The target, the ribonuclease P protein component from Porphyromonas, poses a mixed chemical problem: the site combines exposed nonpolar side chains with flanking arginines and lysines. A binder has to cover the greasy surface while accommodating the positive charge around it. The starting point is a helical minibinder of 94 residues that meets the site with helices 1 and 3.

Target sequence: MLRHTLGKEERIYLRSELQQLFASRGSFVCYPFRVIYHQLTRQEEHLKMMVSVPKRRLKRAVDRNRIKRLTREAFRLHKEELLDHLPAEHTLLIGYIYVGEGVKGHKSVTRGVTEALTKLSKLYDEGAQVD

Starting binder: NKQEEVEEIVEDFRKSMISILKKMEELKENRGDPSEVEIVMEEAYSVYKKSMKRLDEVSSEVNEKEIKRIKNAFIAIFLIFESLLDDLEDELSQ

Folding the sequences together gives this model.
């Protein structure tokens, strides 16, 4: 199975999935993102993610779509850093909210995405309560 | 006790934001006026500010790190709503 794919089922699309993040008890900053997360009892997918880019941060739709695309790509390529640490009985929801000033490039976006994945991995490795 | 109050605050916030999400869906389905999006945004901000104040009121006798984490989650959720409402406004303006 390809480990670097990001299927539609691994993205948060439905209202019912989105509102599950509203029970979250934590977020942190990995610039250019604020990252929110919430652990569930295992769903079909092990990980699910979303990307939010407010107009206040980037006024042009083309720029917002570029950030969303770069974020999803970085997540797809690096998600295994977190997947290898998740207990089989859990599903983790992750939201990347853009808080950058201006349009950040590939390097900055990838750094933020991967730093967040590493931080979440450490929470599980240390036996910390994610939620 | 104060920990039970924290649980109530989190649950109340969650329920309020779910209610606001339903209002957004109703606006979309009914082809509401884009100007109504600002009203929903103001409601979301009001819920957020009230919830943050409630957390501050219990913070002195509860795990301060936990309260800070929860406050950070509320910030993130509000920012998500900002983006969702931006998208809704655009959709209603087409």
């Amino acid at each position: 199975m390809l480990r670097h794919t990001l299927g539609k089922e691994e993205r948060i699309y439905l209202r019912s999935e989105l509102q599950q993040l509203f029970a979250s008890r934590g977020s942190f900053v990995c610039y250019p993102f604020r990252v929110i997360y919430h652990q569930l009892t295992r769903q079909e997918e092990h990980l699910k993610m979303m990307v939010s880019v407010p107009k206040r941060r980037l006024k042009r739709a083309v720029d917002r779509n570029r950030i969303k695309r770069l974020t999803r790509e970085a997540f797809r390529l690096h998600k295994e850093e977190l997947l290898d640490h998740l207990p089989a009985e859990h599903t983790l929801l992750i939201g990347y909210i853009y808080v950058g000033e201006g349009v950040k490039g590939h390097k900055s976006v990838t750094r933020g995405v991967t730093e967040a994945l590493t931080k979440l991995s450490k929470l599980y490795d240390e036996g910390a309560q994610v939620d | 006790n104060k920990q039970e109050e924290v649980e109530e605050i989190v649950e109340d916030f969650r329920k309020s934001m779910i209610s606001i999400l339903k209002k957004m869906e109703e606006l979309k389905e009914n082809r509401g006026d884009p100007s109504e999006v600002e009203i929903v945004m103001e409601e979301a901000y009001s819920v957020y500010k009230k919830s943050m104040k409630r957390l501050d009121e219990v913070s002195s006798e509860v795990n301060e790190k936990e309260i800070k984490r929860i406050k950070n989650a509320f910030i993130a959720i509000f920012l998500i709503f900002e983006s969702l409402l931006d998208d809704l406004e655009d959709e209603l303006s087409q």

All structures and binding effects described here are computed, and none is measured. Each trial makes a replacement in the binder and is compared with the current lead, initially the starting design.

## Trial 1: F81->V

F81->V is predicted to be beneficial. This helix 3 position rests against target F22 both before and after the replacement. Nearby, binder I80 gains contact with F22 and binder K22 approaches target R15 despite their like charges, while binder I18 loses F22 and binder A73 loses target S24. The smaller side chain may let the helices settle more comfortably around the target's ring. V81 is carried forward.

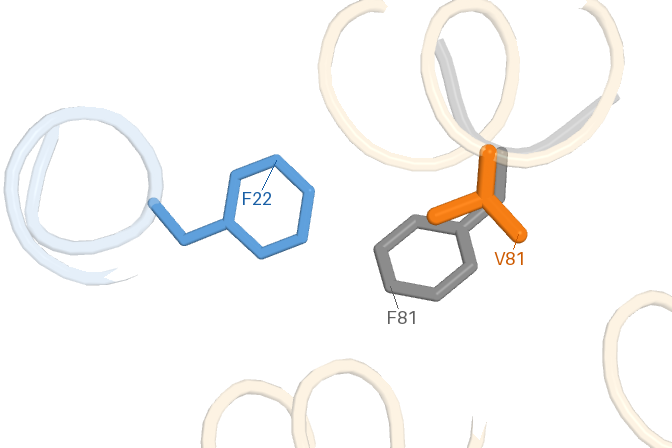
F81->V beside target F22, with the old side chain in gray, the new one in orange and target residues in blue. In every panel, a dashed line is a polar contact in that particular model; the description keeps to bonds found in a majority of the models.

## Trial 2: I80->E

With I80->E, predicted binding is far weaker. The helix 3 isoleucine sits against target F22, M50 and I97, a wholly nonpolar group. The variant yields no reliable bound structure, so its contacts are unknown. A likely cause is the cost of taking a carboxylate out of water without giving it a partner.

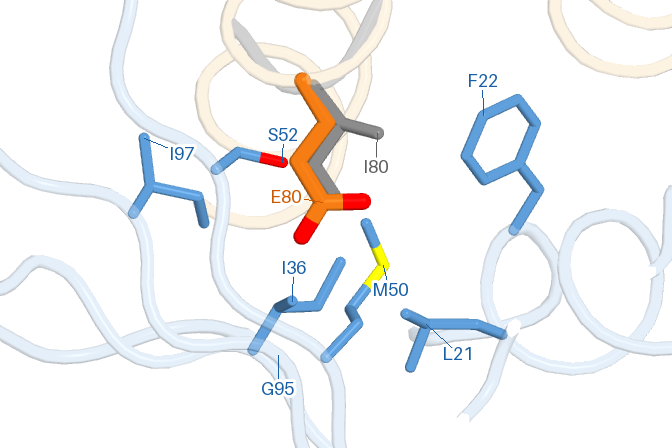
I80->E laid onto the earlier design's pose, near target F22, M50 and I97.

## Trial 3: I80->F

I80->F underperforms in silico by a wide margin. Phenylalanine keeps target M50 and I97 and reaches target L18, L21 and S52, but gives up F22; binder K22 also leaves target R15. Touching more residues need not mean fitting better. The pocket seems to select for shape as well as hydrophobicity. The lead keeps I80.

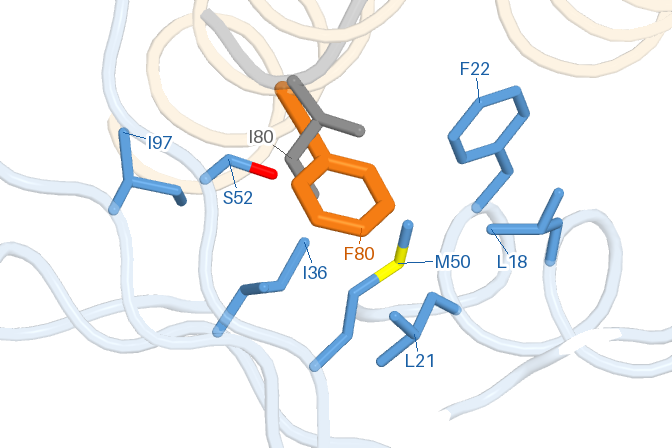
I80->F among target L18, L21, F22, M50, S52 and I97.

## Trial 4: E25->Q

E25->Q is predicted to be neutral. The helix 1 glutamate lies against target R15 and forms a salt bridge with it, whereas glutamine makes no lasting contact. Binder K22 also parts from R15, so relief of that repulsion may offset the lost attraction. E25 stays.

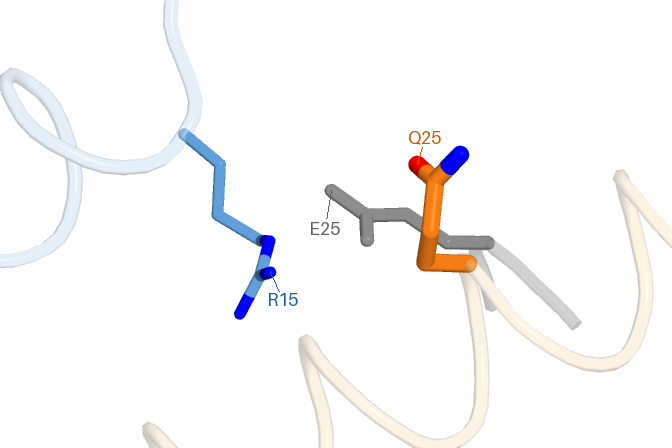
E25->Q beside target R15.

## Trial 5: V81->I

Predicted affinity is essentially unchanged by V81->I. Both branched side chains touch target F22, and the extra carbon finds no new partner. Either aliphatic residue appears to suit this position, and valine remains in the lead.

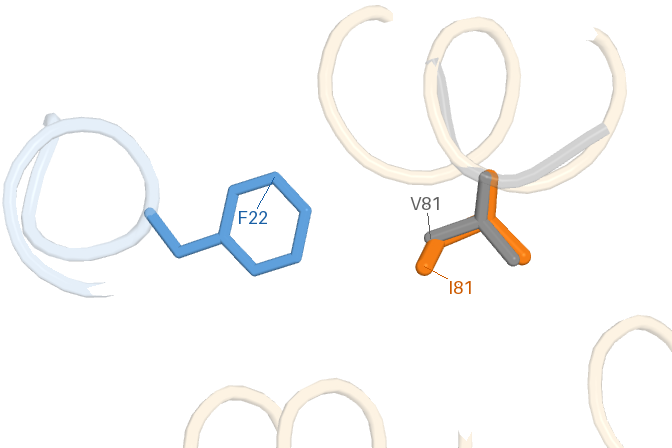
V81->I next to target F22.

## Trial 6: D90->E

D90->E performs about as well as the current lead in silico. The helix 3 aspartate forms salt bridges with target K55 and R64, while the longer glutamate holds only R64. Keeping the charge and one partner may be enough here. The replacement is not adopted.

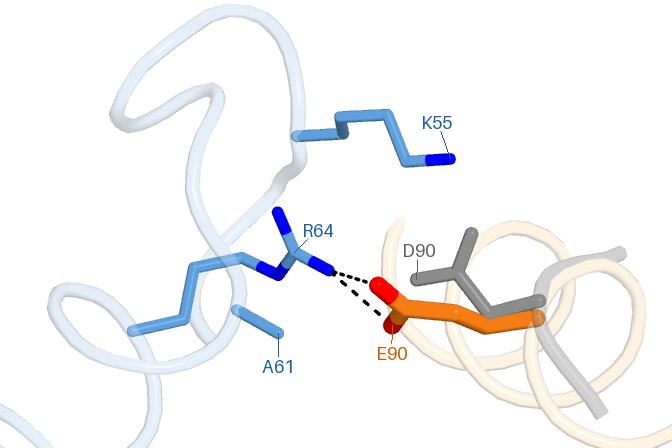
D90->E with target K55, A61 and R64.

## Trial 7: D87->I

Predicted affinity decreases sharply with D87->I. The helix 3 aspartate pairs with target K68; isoleucine cannot, and instead lies against target R11, L14 and R15 in a shifted binding pose. Binder R14 loses target F22 and A23, and binder E7 loses its salt bridge to target R25. New contacts, including binder L79 with target R34 and binder I80 with target L21, do not compensate. The acid may help hold the binder in register, although the nonpolar substitute could itself encourage the shift. D87 is retained.

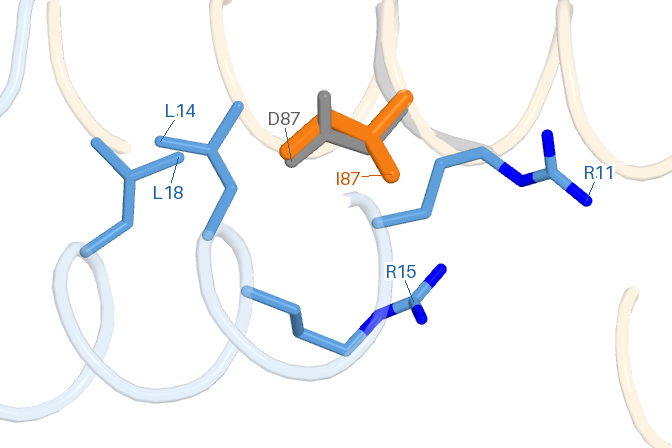
D87->I near target R11, L14, R15 and L18, with the old binder laid onto the new pose.

## Trial 8: A73->V

A73->V outperforms the current lead in silico. At this helix 3 position, both side chains lie against the target loop at R25 and G26. With valine, binder R69 gains a hydrogen bond to the R25 backbone, while binder E7 and E66 lose their salt bridges to R25 and binder I70 loses touch with it. Fuller packing against the loop, together with the new hydrogen bond, plausibly outweighs those losses. The lead now carries V73 and V81.

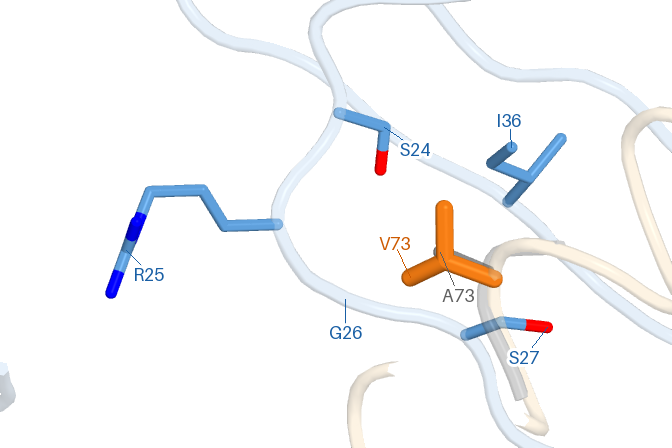
A73->V beside the target stretch from S24 to S27.

## Trial 9: I80->P

I80->P is predicted to be strongly deleterious. Proline keeps target I97 and touches S52, but loses F22 and M50. Further along the helix, binder E82, S83 and E89 lose contacts with target P54, S52 and K55, respectively. Binder I18 regains target F22 and binder N72 gains a backbone hydrogen bond to target S27, to little avail. Proline probably both underfills the pocket and distorts the helix, since it lacks a backbone amide hydrogen. Isoleucine stays.

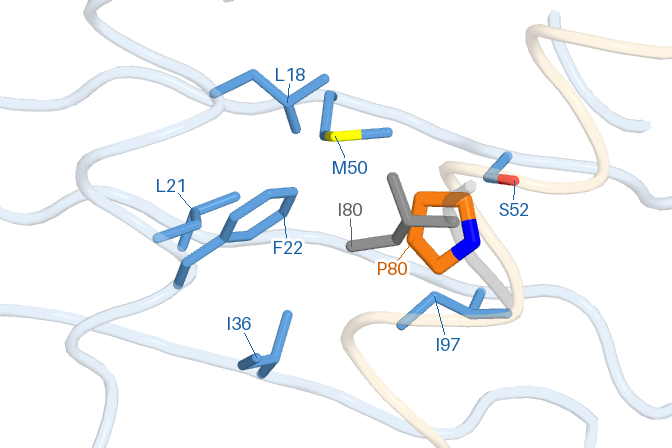
I80->P among target F22, M50, S52 and I97.

## Trial 10: N72->G

N72->G makes little difference to predicted binding. The helix 3 asparagine only grazes target S27 and R34, and glycine forms a backbone hydrogen bond to S27. Such a bond needs no side chain, which suggests that the asparagine's amide contributes little. The lead is unchanged.

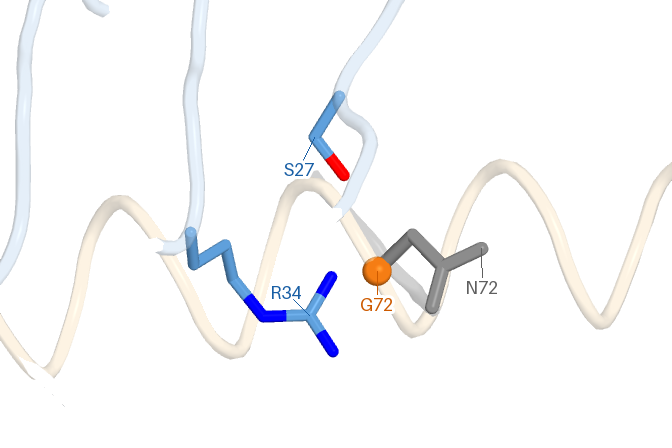
N72->G near target S27 and R34.

## Trial 11: I18->L

The predicted effect of I18->L is neutral. Either isomer on helix 1 rests against target Q19, so the position of the branch seems unimportant. Binder E66 recovers its salt bridge to target R25 without evident benefit, and I18 is kept.

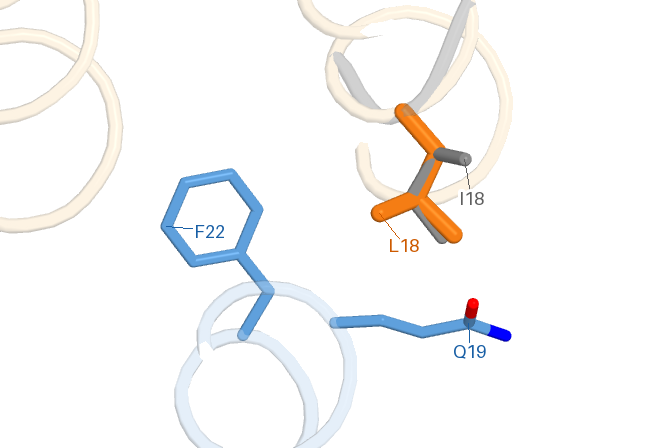
I18->L beside target Q19 and F22.

## Trial 12: L21->G

Predicted binding is weaker with L21->G. The binder's helix 1 leucine spans target R15, L18 and F22, whereas glycine holds none of them. Binder I80 also loses F22, though binder E66 again pairs with target R25. The replacement probably leaves a gap in the nonpolar interface, and glycine's flexibility may loosen the helix too. Leucine remains.

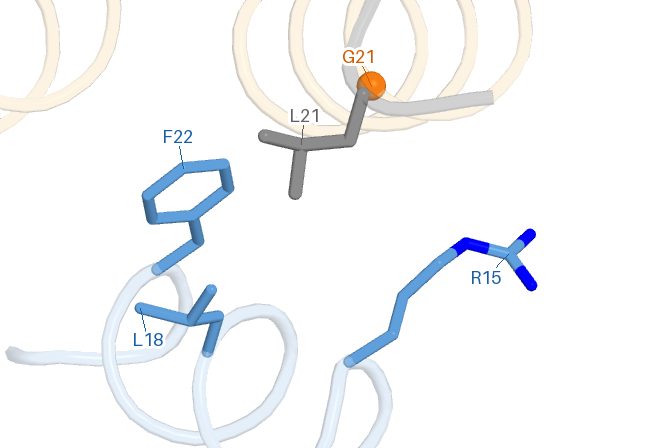
L21->G facing target R15, L18 and F22.

## Trial 13: S83->A

S83->A leaves predicted affinity about where it is. The helix 3 serine touches target S52 and P54 and hydrogen-bonds to the backbone of target V53. Alanine keeps the packing without the bond. Because a hydroxyl gives up bonds to water on binding, its net contribution can be small, as it seems to be here. The lead retains serine.

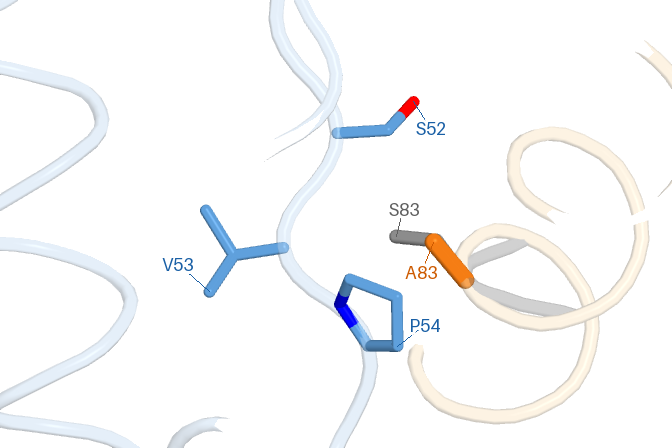
S83->A against target S52, V53 and P54.

## Trial 14: E82->Q

In silico, E82->Q is roughly level with the current lead. The helix 3 glutamate lies against target P54 and R56 and forms a salt bridge with R56; glutamine merely brushes both. This ion pair appears dispensable, perhaps because water competes well for both charges. E82 stays.

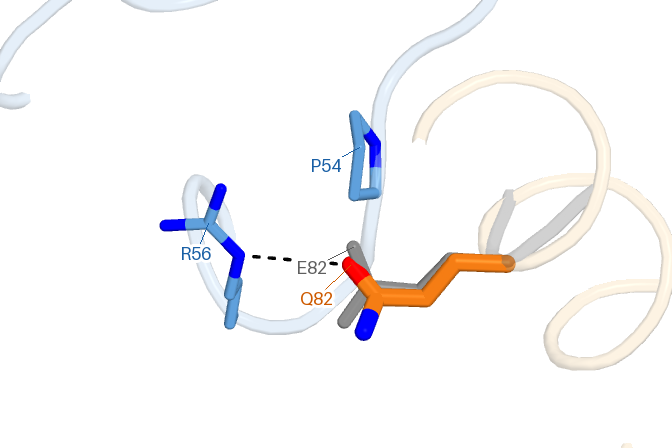
E82->Q near target P54 and R56.

## Trial 15: D90->E

D90->E, now made in the lead containing V73, is predicted to be neutral. As before, glutamate keeps the salt bridge to target R64 and drops the one to K55. The agreement between backgrounds suggests that either acid serves, and aspartate is kept.

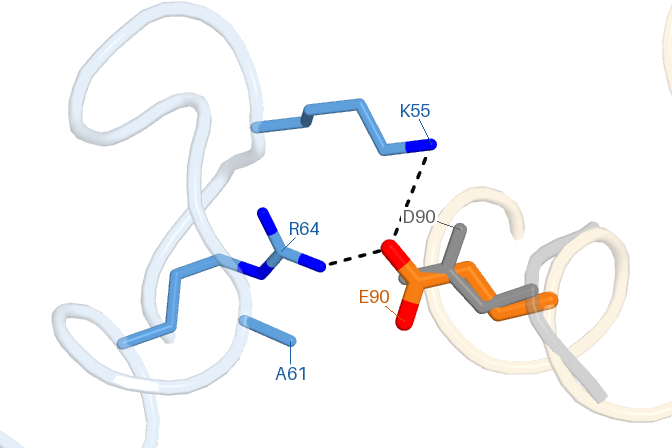
D90->E in the V73 background, with target K55, A61 and R64.

## Trial 16: D86->P

With D86->P, predicted affinity decreases. The helix 3 aspartate touches target K55 and hydrogen-bonds to its backbone, while proline keeps only the packing. Binder E82 loses target P54, binder E89 loses its salt bridge to K55, and binder S83 switches its hydrogen bond from target V53 to S52. Binder I80 gains contact with target L18. The lost backbone bond and a distorted helix could both contribute, and this trial cannot separate them. D86 is retained.

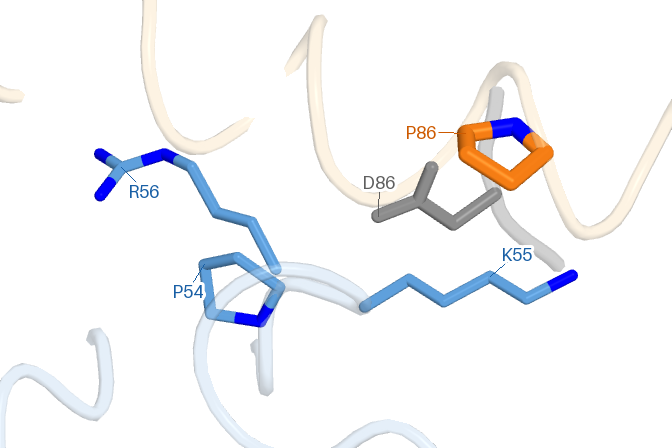
D86->P alongside target P54, K55 and R56.

## What the target wants

The best design carries A73->V/F81->V. Its predicted binding is far stronger than that of the starting design, and its interface is modelled with confidence.

Final binder: NKQEEVEEIVEDFRKSMISILKKMEELKENRGDPSEVEIVMEEAYSVYKKSMKRLDEVSSEVNEKEIKRIKNVFIAIFLIVESLLDDLEDELSQ

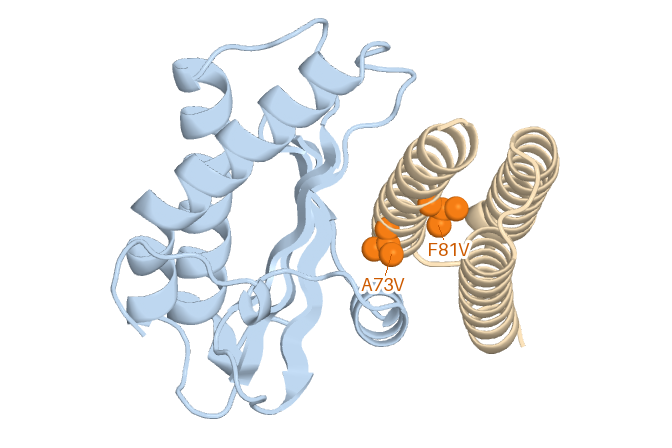
The final complex, with the target in pale blue, the binder in pale orange and the side chains that differ from the start as orange spheres.

The predictions favor a closely fitted nonpolar center around target F22. They prefer isoleucine at binder position 80, facing target F22, M50 and I97, along with leucine at 21 and valine or isoleucine at 81. Valine at binder position 73 is favored over alanine against the target's R25–G26 loop. Binder M17, A76, I77 and L79 add to the modelled nonpolar surface but are untested.

Along the basic flank, the predictions favor keeping binder D87 opposite target K68 and binder D86 at the backbone of target K55, although each is tested against only one substitute. Either acid suits binder position 90. The salt bridges from binder E25 and E82 and the hydroxyl of S83 each appear dispensable, and positions 18 and 72 tolerate the replacements tried.

The choices to avoid, on these predictions, are glutamate at binder position 80, phenylalanine at 80 or 81, glycine at 21, isoleucine at 87, and proline at 80 or 86 in the main binding helix.